User: The target is an ArsR-type helix-turn-helix protein from Thermanaerothrix. Where on it does this 66-residue minibinder sit?

Target: MNENSAFTDPYDSLAALFRALSHPARLAILEVLREGEACVCHIETLLGLRQAYVSQQLMLLRQSRLVSMRRQGWNVFYYISDPRVFEVLDQARAMLPAPLPPLPRTPASQCTCPKCRIAPQMQ

Starting binder: QSEAEYDVIERNNHAENAALRKLLALLDSGKVSKAEAQRLYYEIMKEFSAKMEAELAEVRELERRQ

A model of the two together, with the target as the first chain:
């Protein structure tokens, strides 16, 4: 160690995890993905957020290893990397003075995103 | 999976979704039929997939040489 490192240096990774969680849009995205994987257009449609903004938040969540992506055919899906994150978030919710309102839920058959509206029934 | 690979995927996904939203607007305004929208959807997805694969191959080659 070539510098005066404090005993707090080992906590940098834990602090980074909490910084990644400290954003309303990122918390909402994680709640969407709790129910299963989703593409960006579904997430933006459900949350009423702009695509570029959702993509930026997903990039930050991926860089923090909270969210992963996979390709299936021509589609890219995002999903939760480690579902234990919800154990942390659910305990944090219990510390709040009032419960959070539930997110809207839209099944894929009723989704208005471009892929759900247009995609061929082939395959 | 490197950050450069993720950057390629995310950029292509963003551009693809923008193109698909323009297509949905044409469908909703009646400028294209459902059948034409589905044909154009196929062409858009094929084009972006090919572009993404080419960019990923370039990134992977560069990283292999390092």
């Amino acid at each position: 160690m070539n510098e005066n490192s404090a005993f707090t240096d080992p906590y940098d990774s834990l602090a980074a995890l909490f910084r990644a969680l400290s954003h309303p849009a990122r918390l909402a995205i994680l709640e969407v993905l709790r129910e299963g994987e989703a593409c960006v257009c579904h997430i933006e449609t459900l949350l009423g957020l702009r695509q570029a903004y959702v993509s930026q938040q997903l990039m930050l969540l991926r860089q923090s290893r909270l969210v992963s992506m996979r390709r299936q055919g021509w589609n890219v899906f995002y999903y939760i990397s480690d579902p234990r994150v919800f154990e942390v978030l659910d305990q944090a919710r219990a510390m709040l003075p009032a419960p959070l309102p539930p997110l809207p839920r839209t099944p894929a058959s009723q989704c208005t995103c471009p892929k759900c509206r247009i995609a061929p029934q082939m395959q | 999976q490197s950050e450069a690979e993720y950057d390629v995927i995310e950029r292509n996904n963003h551009a693809e979704n923008a193109a698909l939203r323009k297509l949905l607007a044409l469908l909703d305004s009646g400028k294209v039929s459902k059948a034409e929208a589905q044909r154009l959807y196929y062409e858009i997805m094929k084009e972006f997939s090919a572009k993404m694969e080419a960019e990923l191959a370039e990134v992977r080659e560069l990283e292999r040489r390092q």

Model: Two binder helices lie across a site running from the target's Glu44 and Arg62, over the strands and loop around Trp74, to Pro114 through Ile118. All structures and binding effects here come from computation, not measurement.

User: What does mutating the binder with L27T and Y41H do?

Model: It brings a large predicted loss. Tyr41 packs against the target's Lys115, Ile118 and Ala119, while Leu27 grazes Ile118. Both replacements offer less nonpolar surface, and the variant cannot be placed reliably.

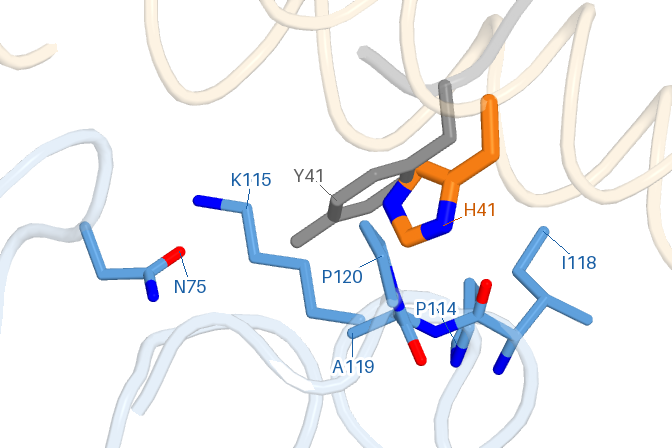
Y41H near target Lys115, Ile118 and Ala119, with the old side chain gray, the new orange and target residues blue. Each close-up shows one of several predicted models, with close polar atoms joined by dashes; the text goes by what most predictions agree on, which may be fewer bonds.

User: And Y6Q with Y41D?

Model: The pair is far inferior by the score, with no dependable pose. It removes the rings lying on the target's Arg62 and Met69 and on its Ile118 patch, probably costing packing.

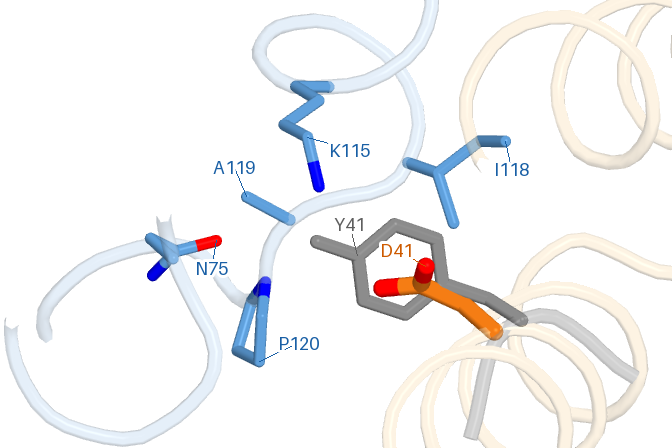
Y41D beside target Lys115, Ile118 and Ala119.

User: What about L27R and Y41F?

Model: Another large predicted loss, and the placement is uncertain. Phenylalanine keeps Tyr41's ring, so the missing hydroxyl may matter, or the new charge near target Ile118 may be responsible.

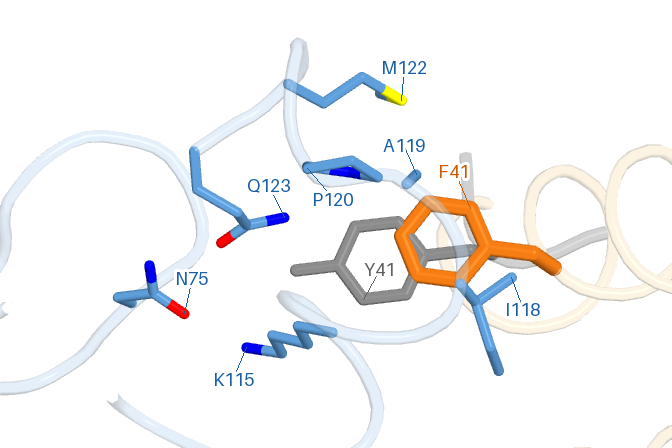
Y41F among target Lys115, Ile118 and Met122.

User: How do E10D and L56H fare?

Model: They are inferior by the score and yield no trustworthy pose. Glu10 only brushes the target's Met69 and Tyr78, and Leu56 its Arg71, so contacts explain little.

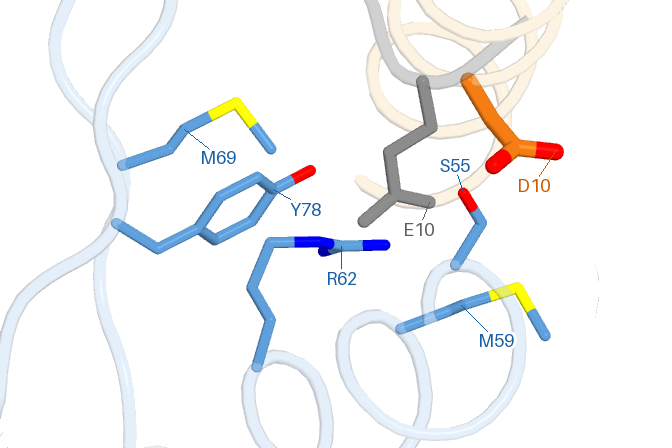
E10D, overlaid on the earlier pose, near target Met69 and Tyr78.

User: E3K with L23Q?

Model: The predicted loss is large, leaving the binder's position unresolved. Lysine reverses the charge that pairs with target Arg62, and glutamine makes a contact with target Ile118 polar. Either could hurt.

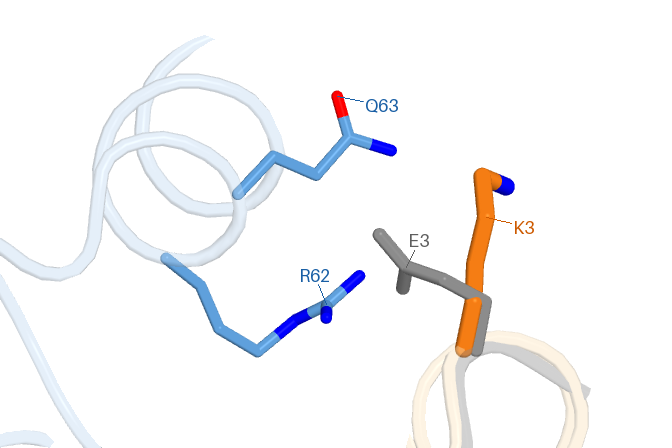
E3K, overlaid on the earlier pose, by target Arg62 and Gln63.

User: What happens with L20F and E53Y?

Model: A predicted loss, without a clear pose. Leu20 rests on the target's Pro114 and Lys115, where a ring may fit poorly, and tyrosine cannot keep Glu53's salt bridge to target Arg71.

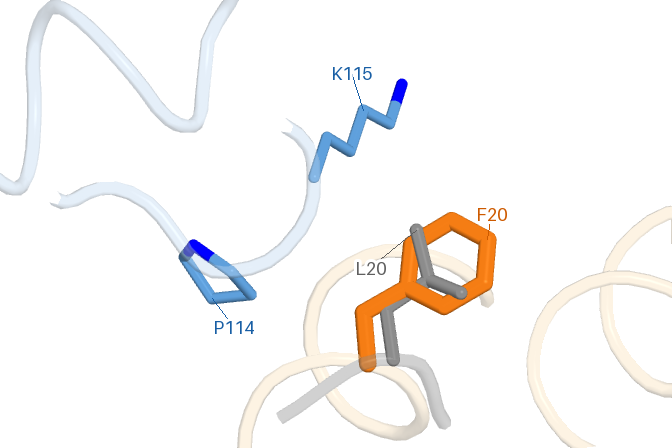
L20F beside target Pro114 and Lys115.

User: And L20F with Y6W?

Model: This too is inferior by the score, with no firm placement. The recurrence casts suspicion on Phe20, though tryptophan might also crowd the target's Arg62 and Met69.

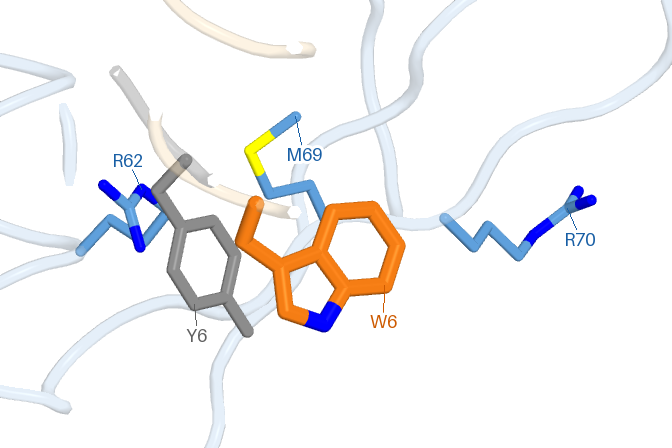
Y6W next to target Arg62 and Met69.

User: What do H14Y and D28Q give?

Model: A large predicted loss, and no reliable complex. His14 hardly reaches target Gln51, whereas Asp28 forms a salt bridge with target Arg117 that neutral glutamine cannot reproduce, making D28Q the likelier cause.

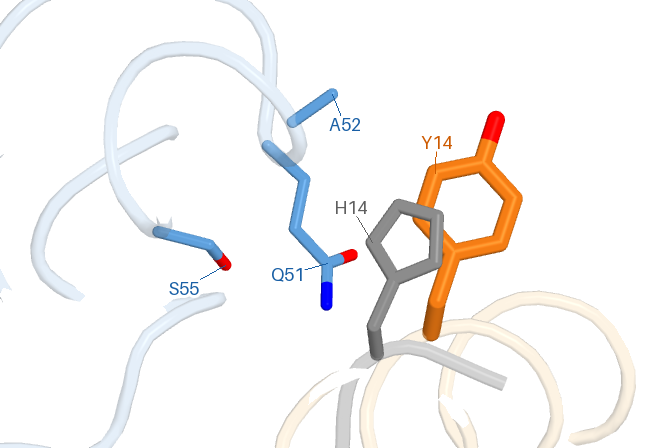
H14Y near target Gln51, Ala52 and Ser55.

User: How about N13D and S49N?

Model: They give a predicted gain and become the best design so far. Asp13 packs on target Val76, which Asn13 only skims, and Asn49 keeps serine's contact with target Trp74. The binder's His14 also settles against target Gln51. Closer packing may explain it, but neither mutation is tested alone.

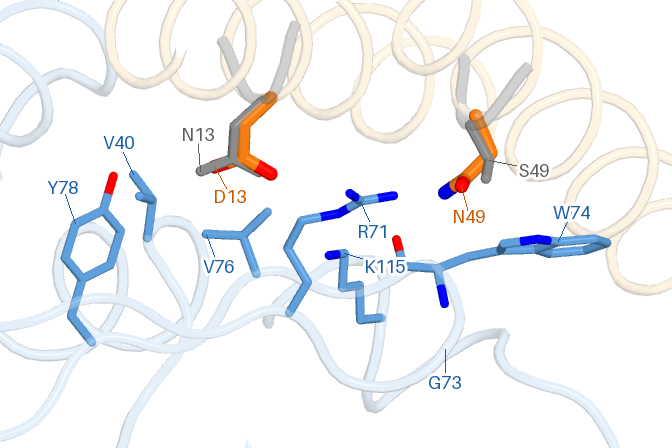
N13D and S49N with target Val76, Tyr78, Arg71 and Trp74.

User: From there, D28A and M52I?

Model: The result is far inferior by the score, its pose uncertain. Branched isoleucine replaces a flexible methionine lying on target Arg71, and alanine removes the charge facing target Arg117, again suggesting that Asp28 matters.

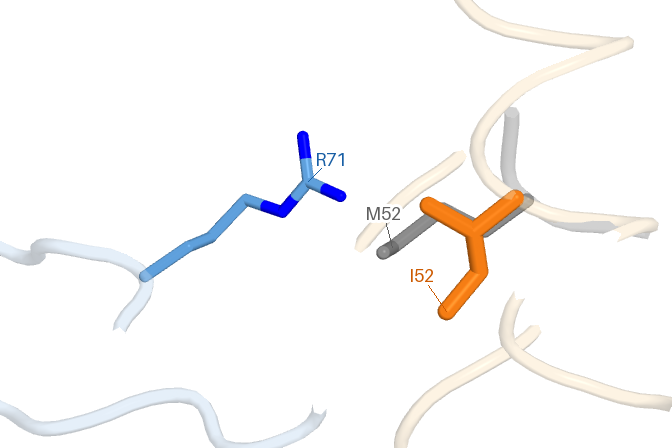
M52I, overlaid on the earlier pose, beside target Arg71.

User: What of E3Q and R21V?

Model: That step is a predicted loss. Gln3 gives up the salt bridge to target Arg62, although the binder's Asp7 forms one. Short Val21 loses arginine's bridge to target Glu44 and its packing on Pro114, plausibly the greater cost.

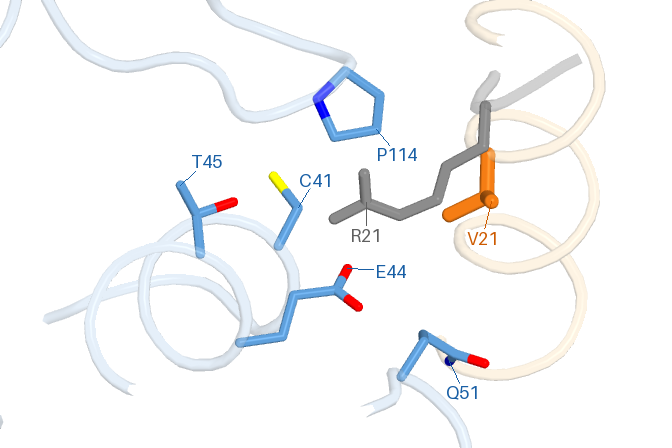
R21V facing target Glu44 and Pro114.

User: Y6Q together with E16D?

Model: By the score, it is inferior. Gln6 keeps tyrosine's packing and adds a hydrogen bond to target Arg62, but shorter Asp16 loses the salt bridge to target Lys115. Binder packing on the target's Val76 and Trp74 also thins, so the cause may be spread out.

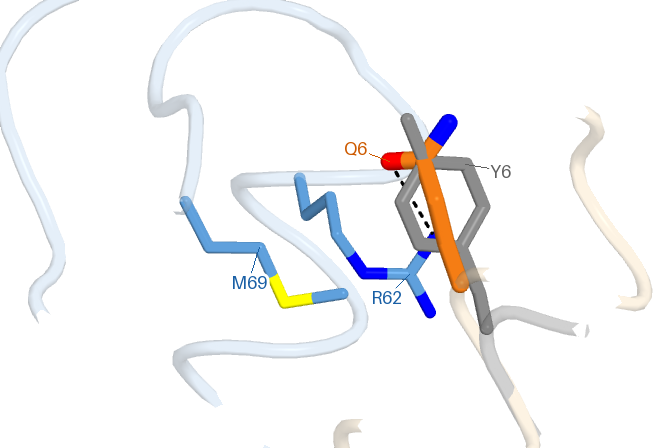
Y6Q against target Arg62 and Met69.

User: And H14F with M45K?

Model: A predicted gain makes this the best design so far. Phe14 loses histidine's side-chain hydrogen bond to target Gln51 but extends its packing from Gln51 and Ala52 to Ser55. Lys45 lies on target Trp74 as methionine does, adding hydrogen bonds to that residue's backbone and to Asn75. Either may offset the loss of binder Glu16's bridge to target Lys115.

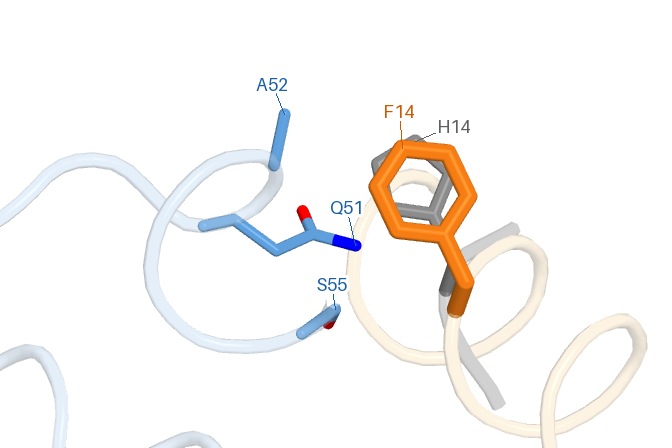
H14F over target Gln51, Ala52 and Ser55.

User: What comes of E10I and N49R?

Model: A predicted loss. In the best design so far, Glu10 forms a salt bridge with target Arg62 and Asn49 hydrogen-bonds to target Arg71. Both links disappear, and Arg49 brings positive charge close to Arg71, where it is probably repelled.

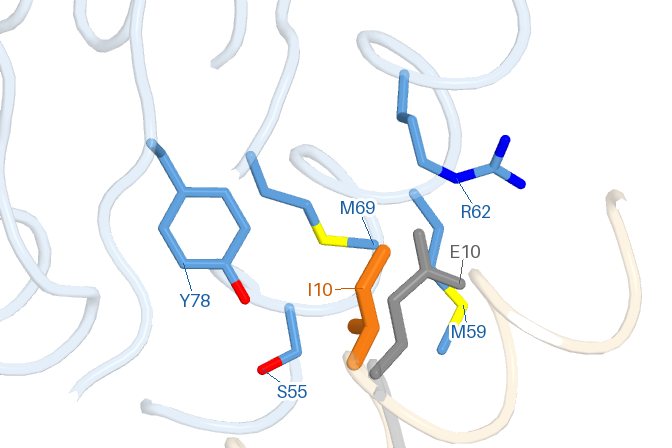
E10I near target Met59, Arg62 and Met69.

User: D13M plus K46F?

Model: These are inferior by the score. Met13 reaches beyond target Val76 to Val40 and Tyr78, and Phe46 stays on target Trp74. However, binder Phe14 leaves the target's Gln51 and Ala52, and binder Asn49 loses its hydrogen bond, so added bulk may displace useful contacts.

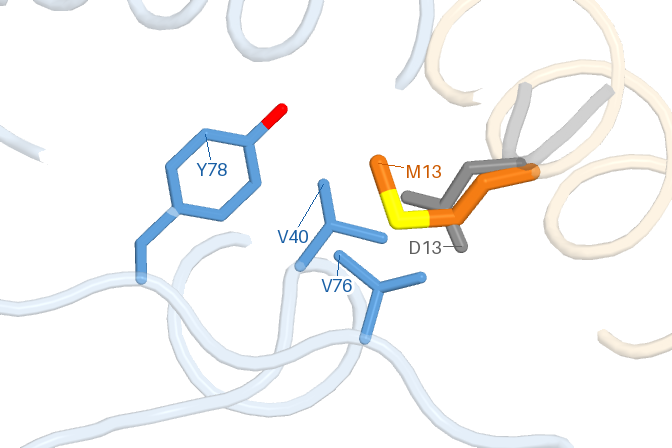
D13M among target Val40, Val76 and Tyr78.

User: How do Y6D and K34L compare?

Model: They are superior by the score, and both are carried forward. Asp6 still packs on the target's Arg62 and Met69 and adds a salt bridge to Arg62, as does binder Asp7. Leu34 largely gives up lysine's contact with target Ile118. Charge pairing seems the likelier benefit, though it is not isolated.

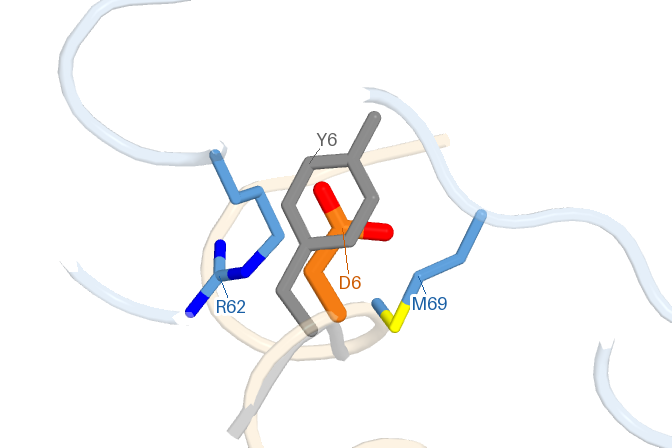
Y6D beside target Arg62 and Met69.

User: And E10W with L24W?

Model: The score is essentially unchanged, so neither is kept. Trp10 trades the salt bridge to target Arg62 for packing on Ser55 and a hydrogen bond to its backbone. Trp24 stays on the target's Pro114 and Ile118, exchanging Arg117 for Lys115. These trades appear to balance.

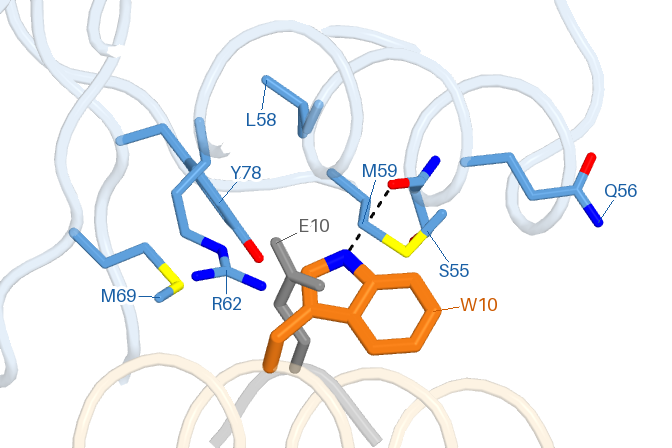
E10W near target Ser55, Met59, Arg62 and Met69.

User: Which design is best overall?

Model: The one carrying Y6D, N13D, H14F, K34L, M45K and S49N. It shows a large predicted gain over the start, with a confidently modelled interface.

Final binder: QSEAEDDVIERNDFAENAALRKLLALLDSGKVSLAEAQRLYYEIKKEFNAKMEAELAEVRELERRQ

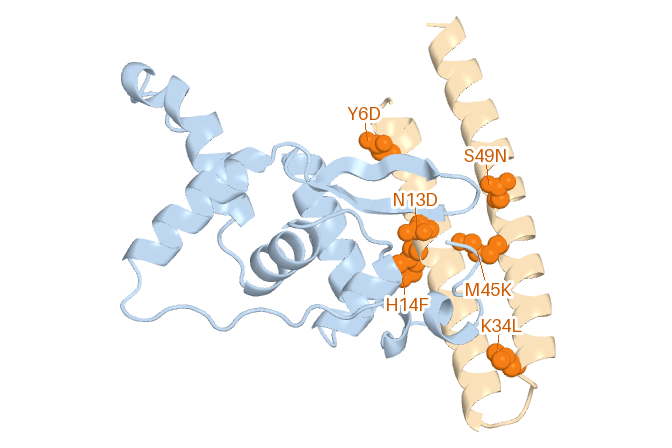
The final complex, with the target pale blue, the binder pale orange and changed side chains as orange spheres.

User: So what does this target want from a binder?

Model: The predictions favor acids facing its arginines: the binder's Asp6, Asp7 and Glu10 at Arg62, Asp28 at Arg117, and Glu53 at Arg71. Long, positive Arg21 on the binder complements target Glu44.

They also favor nonpolar cover for the target's Pro114 to Ile118 stretch, supplied by binder Leu20, Leu23, Leu24 and Tyr41. Binder Phe14 lays a ring over target Gln51 and Ala52, and compact Asp13 sits on target Val76. Binder Lys45 and Asn49 combine packing on target Trp74 with nearby hydrogen bonds.

The predictions argue against replacing the binder's Tyr41, neutralizing Asp28, shortening Arg21, putting phenylalanine at 20 or adding positive charge near target Arg71. Because every step pairs two mutations, each single-position preference remains an inference.